# Mutating a nanobody against a PilZ domain-containing protein

The starting design was a 114-residue nanobody (VHH) modelled against a PilZ domain-containing protein from Bacillaceae. All structures and binding effects described here were computed, and none was measured.

Target sequence: MGDRRYKRNEAFRYDFGKPLNCEYRQIKVVHDNIEIKSAPNAGEILNISPNGLQLSSEKGNRNLKNGEKVEFTFTLATEPFVMIGEVVWEKNEFHSTLYGVKFLTLGMEKAIVDDLKKFAKNQLKK

Starting design: QVQLVESGGGLVQAGGSLRLSCAASGSIFSTAPGGWYRQAPGKQRELVAAITSLGRTNYADSVKGRFTLSRDNAKNTVYLQMNSLKPEDTAVYYCNVQRVRAYWGQGTQVTVSS

This is the structural model for those sequences.
Amino acid sequence: MGDRRYKRNEAFRYDFGKPLNCEYRQIKVVHDNIEIKSAPNAGEILNISPNGLQLSSEKGNRNLKNGEKVEFTFTLATEPFVMIGEVVWEKNEFHSTLYGVKFLTLGMEKAIVDDLKKFAKNQLKK
Amino acid sequence: QVQLVESGGGLVQAGGSLRLSCAASGSIFSTAPGGWYRQAPGKQRELVAAITSLGRTNYADSVKGRFTLSRDNAKNTVYLQMNSLKPEDTAVYYCNVQRVRAYWGQGTQVTVSS
């Protein structure tokens, strides 16, 4: 599976040929407005857009649920992104569980697009 | 209850400068991602500048090189330094702090005369 180029003229998604490693943490809100984060879990991002991502997580990890809030840390080019998202669907597979995630973090859409362009350009040089 | 208090707006001549401040009050959310948005009459609210909890900044193309976002964690305050102001920068400027919930200030008017 090879890397995929950024699409400019539609609701764009970048499909990673080799999944992108990420770290994610479940967030629980307790006692009104207090947020508690889980320990970090390793995961893989299969695709990403400015508005969300698709996560693959191994069966040994704790299952996420629809509606669950999750913090993602990942790097596309130079500096890491820290994005909060909400799980909107799940799909069980043989070795993994896939999750659709929509981003709740605002204001990073352009930064994601810019870094995806850098990522895609670097893949073409290889 | 998180409250955001904006200040620094006003009237300025084109080419001038203003510094907006947004202080968080009554909350511990000062380290959350945040930034500045603006809305001119009849326009959609648009991003001006944003900063992540790790300090990464992102600017709208229309303000790059003219506006600088900074954060003072000790004061729970985010700043927007606006230089080389243009009449098209005229808008109500809103600060935002984003965690699982989004918090918005009431807005501060910036008016740039030609």
């Amino acid at each position: 599976m090879g890397d995929r180029r950024y699409k400019r003229n539609e609701a764009f998604r970048y499909d990673f040929g080799k999944p992108l490693n990420c770290e994610y943490r479940q967030i629980k809100v307790v006692h009104d407005n207090i947020e508690i984060k889980s320990a970090p879990n390793a995961g893989e991002i299969l695709n990403i857009s400015p508005n969300g991502l698709q996560l693959s997580s191994e069966k040994g990890n704790r299952n996420l649920k629809n509606g669950e809030k999750v913090e993602f840390t990942f790097t596309l080019a130079t500096e890491p992104f820290v994005m909060i998202g909400e799980v909107v669907w799940e799909k069980n597979e043989f070795h993994s569980t896939l999750y659709g995630v929509k981003f709740l973090t605002l204001g990073m859409e352009k930064a994601i697009v810019d870094d995806l362009k850098k990522f895609a350009k670097n893949q073409l040089k290889k | 209850q998180v409250q955001l208090v904006e200040s620094g707006g006003g009237l300025v001549q084109a080419g001038g400068s203003l510094r907006l401040s947004c202080a968080a009050s009554g909350s511990i959310f000062s380290t959350a991602p945040g930034g500045w948005y603006r809305q001119a009459p009849g326009k959609q609210r648009e991003l001006v500048a944003a900063i992540t909890s790790l300090g990464r900044t992102n600017y709208a193309d229309s303000v790059k090189g003219r506006f600088t976002l900074s954060r003072d964690n000790a004061k729970n305050t985010v700043y927007l330094q606006m230089n080389s102001l243009k009449p098209e920068d005229t808008a109500v400027y809103y600060c935002n702090v984003q965690r699982v919930r989004a918090y918005w200030g009431q807005g501060t008017q910036v008016t740039v005369s030609s």

Numbering runs sequentially along each chain, not by an antibody scheme.

The binder's CDR2 and nearby framework gathered around a target loop. Y37 and N58 hydrogen-bonded to the backbone of target G107, L47 and A50 rested against that glycine, T52 met target M108, and N58 lay against target M108 and A111. Binder L54 covered target P80 and V82, while R56 engaged target E79, F81 and D115.

In CDR3, R99 formed a salt bridge with target E35, and V100 sat among target I27, V29, E35 and K69. Target K110 paired with binder D61 but also lay near the like-charged binder K64.

## 1. T52G and N58K

The CDR2 mutations T52G and N58K gave a design predicted to bind worse than the start, which remained the incumbent. Glycine removed the side chain that had touched target M108. Lysine replaced a short amide, hydrogen-bonded to the target G107 backbone, with a long, charged chain. Either change could have disturbed the fit around this loop, but the design could not be placed reliably, so its new contacts were unknown.

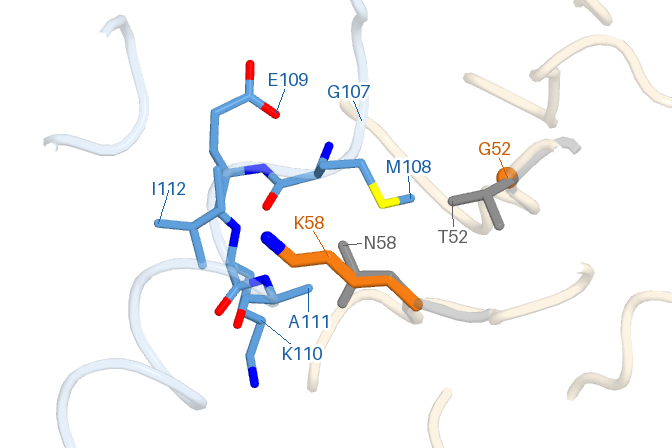
Binder N58K and T52G, overlaid on the earlier pose beside target G107, M108 and A111, with old side chains gray, new ones orange and target residues blue. In every panel, a dashed line is a polar contact in that particular model; the text follows the consensus of the predictions, so the two can differ.

## 2. P33F

With P33F in CDR1, predicted affinity rose sharply, and this design became the incumbent. Proline had made no lasting contact, whereas the phenylalanine ring lay against target V82 and T105, probably burying surface that had been left uncovered.

Elsewhere, binder Q98 gained a hydrogen bond to the target L106 backbone, and R56 settled against target E79. Binder L54 lost target P80, and V100 lost both its contact with target I27 and its backbone hydrogen bond to E35.

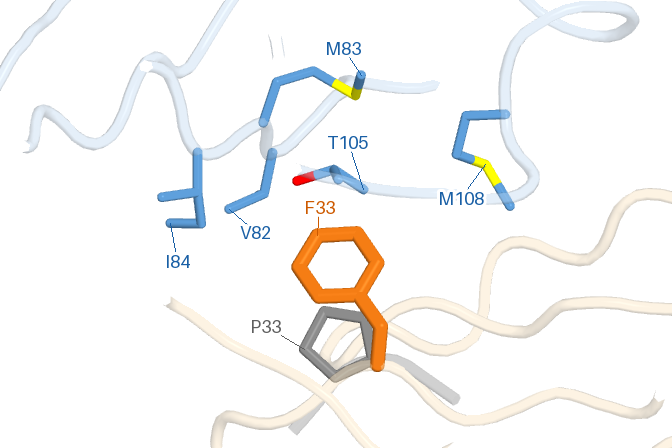
Binder P33F beside target V82, I84, T105 and M108.

## 3. R56N and Y59L

Combining R56N and Y59L in CDR2 had a negative predicted effect, and neither was kept. Arginine had hydrogen-bonded to the target E79 backbone, lain along E79 and F81, and formed a salt bridge with D115. The shorter, neutral asparagine offered only a hydrogen bond to target E79, although binder L54 regained target P80. Position 59 only grazed target K110 with either side chain, so the lost arginine contacts seemed the likelier cause.

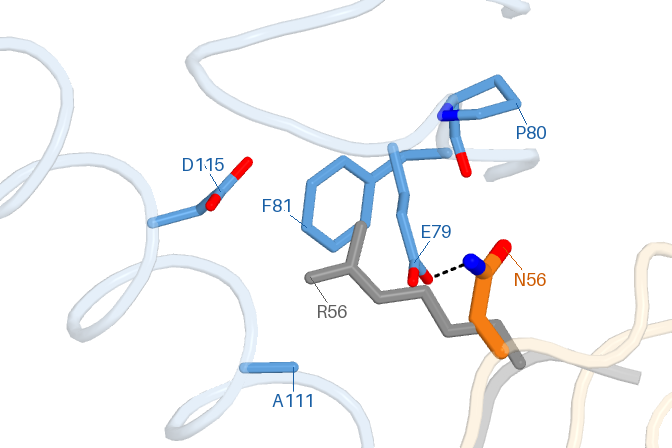
Binder R56N with target E79, F81 and D115.

## 4. Q98E

The single CDR3 mutation Q98E was far inferior by the score and was dropped. Glutamine had rested against target T105 and L106 and hydrogen-bonded to the L106 backbone. No dependable pose emerged for the mutant. Glutamate has nearly the same shape but lacks the amide's hydrogen-bond donor, so it may have left an unsatisfied charge beside the target backbone.

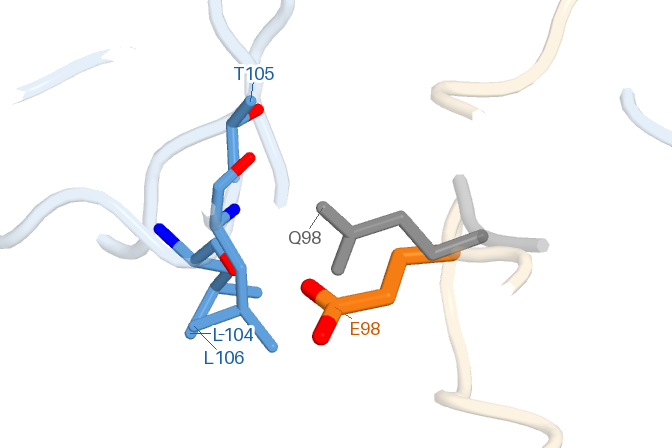
Binder Q98E superimposed on the earlier pose, next to target L104, T105 and L106.

## 5. R56G and R101Y

Predicted affinity fell steeply when R56G in CDR2 was paired with R101Y in CDR3. The incumbent, which stayed, had salt bridges from binder R56 to target D115 and from binder R101 to target D32. Neither neutral replacement could form one, and glycine had no side chain to lay against target F81. The mutant's placement was uncertain, and the two effects could not be separated.

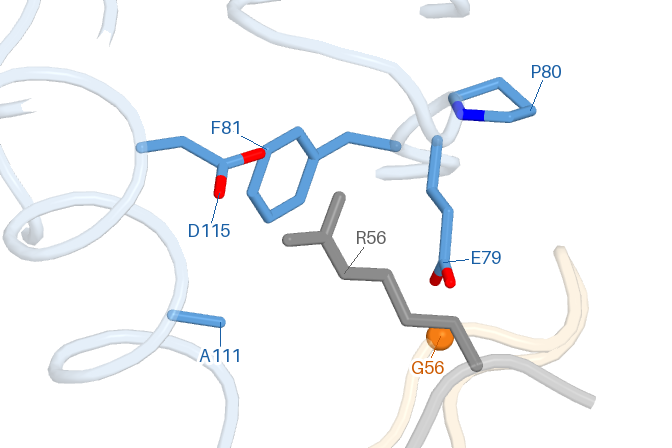
Binder R56G laid onto the earlier pose, near target E79, F81 and D115.

## 6. F33K and N58H

A design carrying F33K in CDR1 and N58H in CDR2 was predicted to bind much worse and was set aside. It had no trustworthy pose, leaving only the old contacts as a guide. Lysine brought a charge to the position where a ring had covered target V82 and T105. Histidine may have been too bulky to reproduce the asparagine's hydrogen bond to target G107.

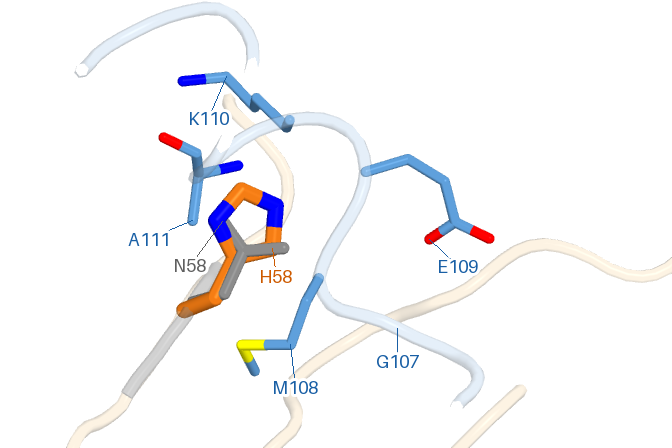
Binder N58H overlaid on the earlier pose, with target G107, M108 and A111.

## 7. I28Y and R56F

Together, I28Y in CDR1 and R56F in CDR2 had a strongly negative predicted effect, so the incumbent stood. Binder I28 had leaned on target N33, but the model could not settle where the mutant sat. Phenylalanine at 56 could in principle pack against target F81, yet its ring could supply neither the salt bridge to target D115 nor the hydrogen bond to E79.

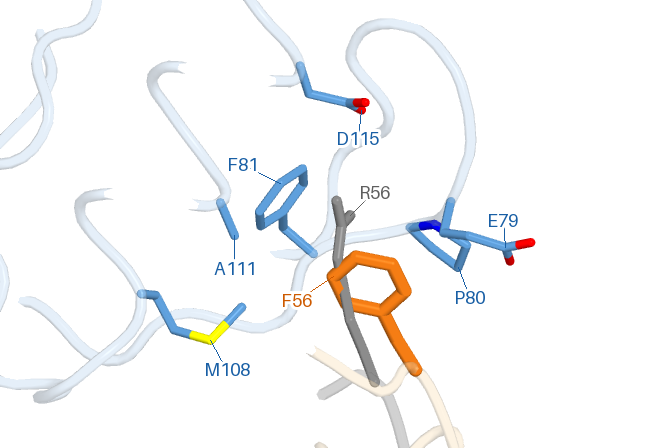
Binder R56F among target E79, F81, M108 and D115.

## 8. G26N and R56W

G26N in CDR1 with R56W in CDR2 was also far inferior by the score and was discarded. Binder G26 had only brushed target N33, so more contacts were at stake at position 56. Tryptophan is large but lacks arginine's charge and flexibility, which may have mattered. Without a credible pose, a backbone penalty for replacing the glycine could not be excluded either.

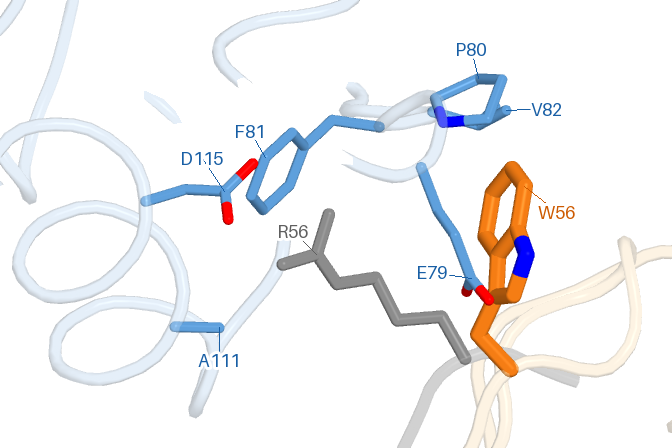
Binder R56W alongside target E79, P80, F81 and D115.

## 9. I28F and R56Y

The pair I28F and R56Y was predicted to bind worse, and neither mutation was carried forward. Tyrosine lay against target E79 and P80 but gave up the arginine's hydrogen bond, its F81 contact and its D115 salt bridge. Binder F28 only skimmed target N33, where isoleucine had packed. Binder A50 also lost target G107 and N58 lost target M108, suggesting a looser fit across CDR2.

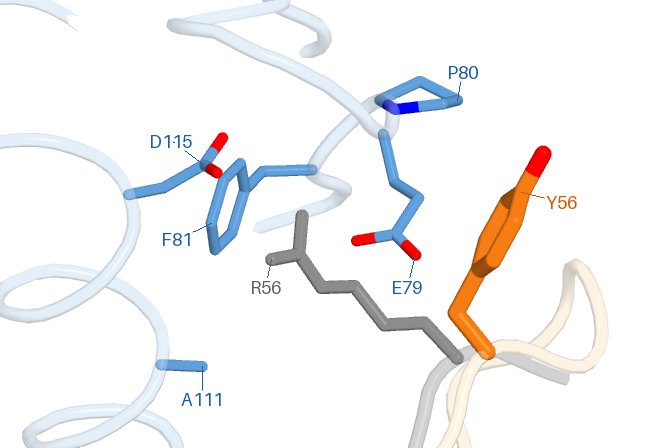
Binder R56Y with target E79, P80, F81 and D115.

## 10. S53P and A102I

Predicted affinity rose with S53P in CDR2 and A102I in CDR3, and both joined P33F in the incumbent. Neither original residue had touched the target consistently. Proline now met target V82, and the longer isoleucine reached target L106, with no contacts lost elsewhere. Each placed a nonpolar side chain against a nonpolar partner, a plausible source of the gain, though their shares were unknown.

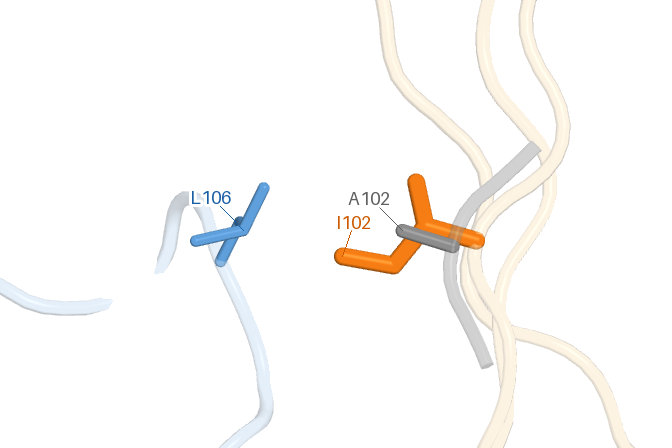
Binder A102I next to target L106.

## 11. T52M and R56S

The CDR2 mutations T52M and R56S were far inferior to the new incumbent by the score. Methionine kept the contact with target M108 and extended to F81, but serine merely grazed target P80 and made none of the arginine's interactions. Binder F33 traded target V82 and I84 for M108, and I28 lost target N33. Binder V100 recovered target I27 and its backbone hydrogen bond to E35, which apparently did not compensate.

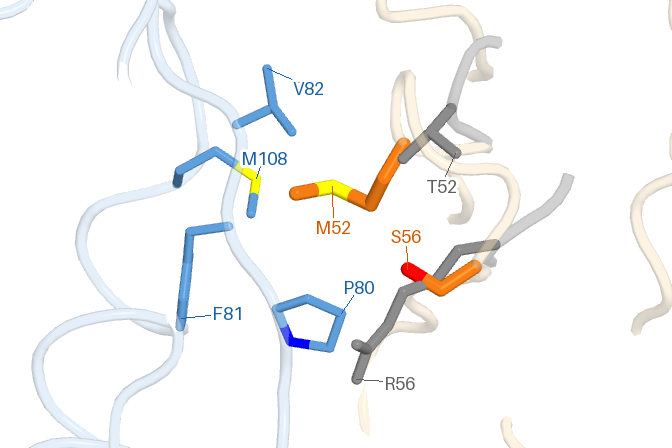
Binder R56S and T52M near target P80, F81 and M108, with the old binder laid onto the new pose.

## 12. R56S

On its own, R56S made predicted affinity fall sharply, and the incumbent was retained. The design had no well-defined position on the target. With no accompanying mutation, this showed that replacing the arginine could by itself cause a large drop. Serine was presumably too short to span target E79, F81 and D115, and it had no charge to pair with the aspartate.

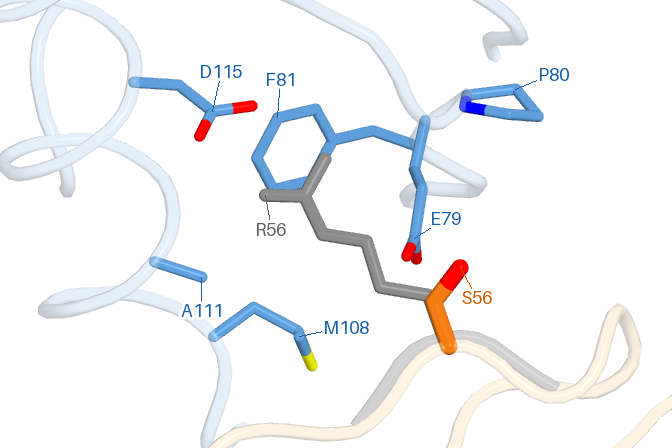
Binder R56S superimposed on the earlier pose, beside target E79, F81 and D115.

## 13. R99N and V100F

For the adjacent CDR3 mutations R99N and V100F, the predicted effect was strongly negative, and both were dropped. Binder R99 had formed salt bridges with target E35 and E71, despite lying near target K37, and V100 had fitted against target V29 and K69. Asparagine removed the charge, while phenylalanine may have crowded the valine's site. No reliable pose was available to test either explanation.

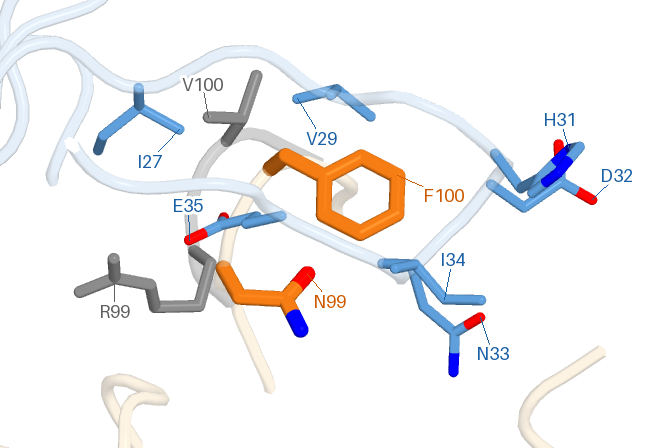
Binder R99N and V100F overlaid on the earlier pose, with target I27, V29 and E35.

## 14. G26I and V100F

Paired with G26I in CDR1, V100F again gave a design predicted to bind much worse than the incumbent. Its placement was unresolved even though binder R99 was intact. This added to the suspicion that a ring was too large for the site at target V29 and K69. However, isoleucine at 26, near target N33, could also have strained a loop that relied on glycine's flexibility.

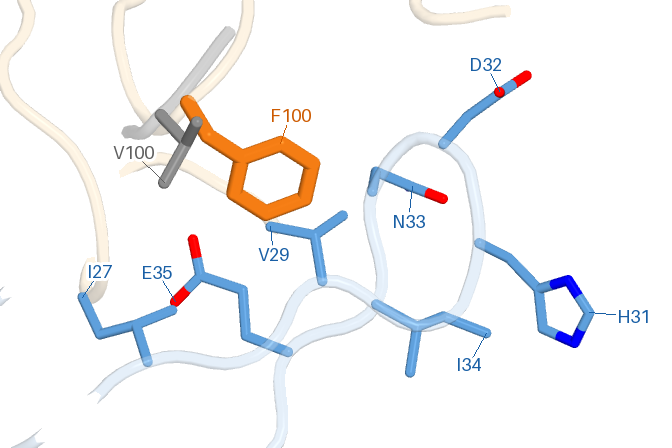
Binder V100F laid onto the earlier pose, near target I27, V29 and E35.

## 15. R56L and N58F

R56L and N58F in CDR2 caused a large fall in predicted affinity and were not kept. Leucine still touched target E79, and phenylalanine still covered target M108 and A111. Gone were the salt bridge to target D115, the F81 contact and the hydrogen bonds to the backbones of E79, G107 and A111. Binder A50 lost target G107, while V100 gained target I27. Hydrophobic contact seemed a poor substitute for these polar interactions.

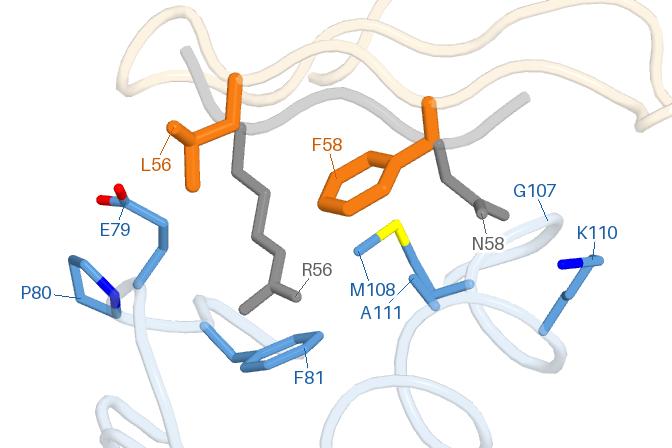
Binder R56L and N58F with target E79, F81, G107, M108 and A111.

## 16. T31E and T57I

The design with T31E in CDR1 and T57I in CDR2 was superior by the score and became the incumbent. Neither threonine had held a steady contact. The glutamate formed a salt bridge with target K37, though it also approached the like-charged target E35, while binder I57 still made no lasting contact. Elsewhere, binder V100 picked up target I27 and framework W104 met target L106. The salt bridge was a plausible contributor, but an indirect benefit from T57I remained possible.

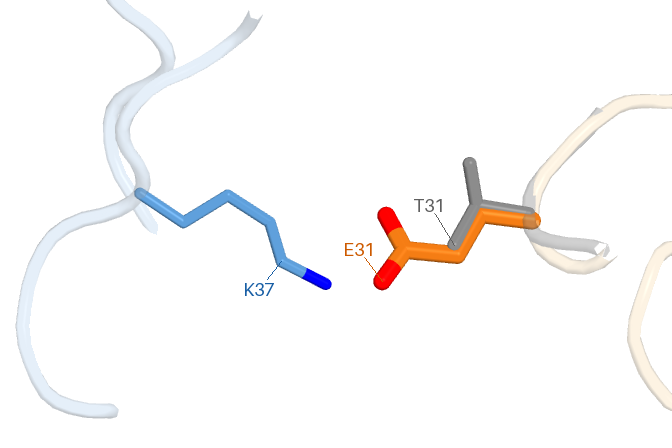
Binder T31E beside target K37.

## 17. I28N

Predicted affinity was essentially unchanged by I28N in CDR1, and the incumbent stayed. Isoleucine had packed against target N33, whereas asparagine only brushed it. Binder E31 also no longer sat close to target E35. These small changes may have offset each other, or the N33 contact may have mattered little.

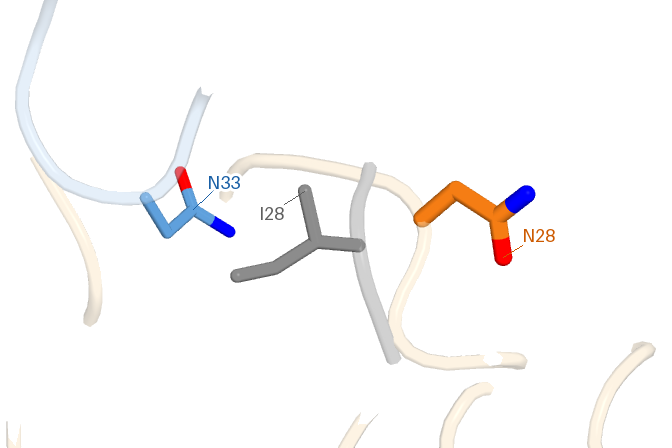
Binder I28N next to target N33.

## The best design and what the target favors

The best design carried T31E, P33F, S53P, T57I and A102I. It was predicted to bind far better than the start, and its interface was modelled with confidence.

Final sequence: QVQLVESGGGLVQAGGSLRLSCAASGSIFSEAFGGWYRQAPGKQRELVAAITPLGRINYADSVKGRFTLSRDNAKNTVYLQMNSLKPEDTAVYYCNVQRVRIYWGQGTQVTVSS

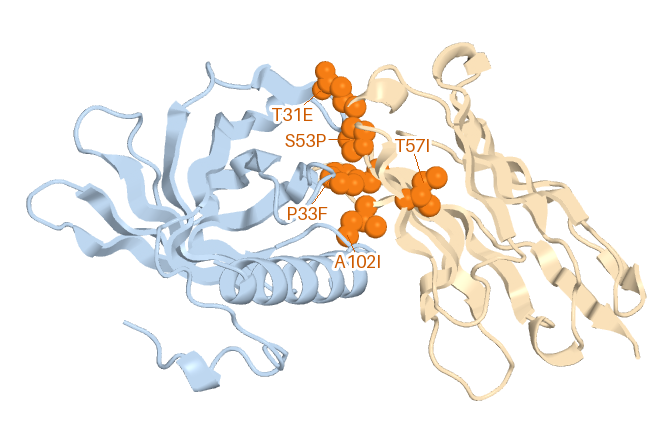
The whole final complex, with the target pale blue, the binder pale orange and side chains that differ from the start as orange spheres.

The predictions favored a set of polar anchors on the binder: arginine at 56 for target E79, F81 and D115, and glutamine at 98 for the backbone of target L104 and L106. Single mutations supported both. Paired mutations also suggested keeping asparagine at 58 for the target G107 backbone, arginine at 99 for target E35 and E71, and a compact valine at 100. Binder Y37, L47 and A50 around target G107, L54 at target V82 and D61 at target K110 belonged to the interface but were never varied.

Around these anchors, the predictions favored new contacts from previously idle positions. The clearest was phenylalanine at 33, against target V82, I84 and T105. Proline at 53 by target V82, isoleucine at 102 by target L106 and glutamate at 31 opposite target K37 each appeared in a favorable pair.

The predictions argued against a negative charge at binder position 98 and against replacing R56, since every design that lost it fared worse, whether the substitute was small, aliphatic or aromatic. Less certainly, they also disfavored lysine at 33 and bulkier side chains at 58 or 100.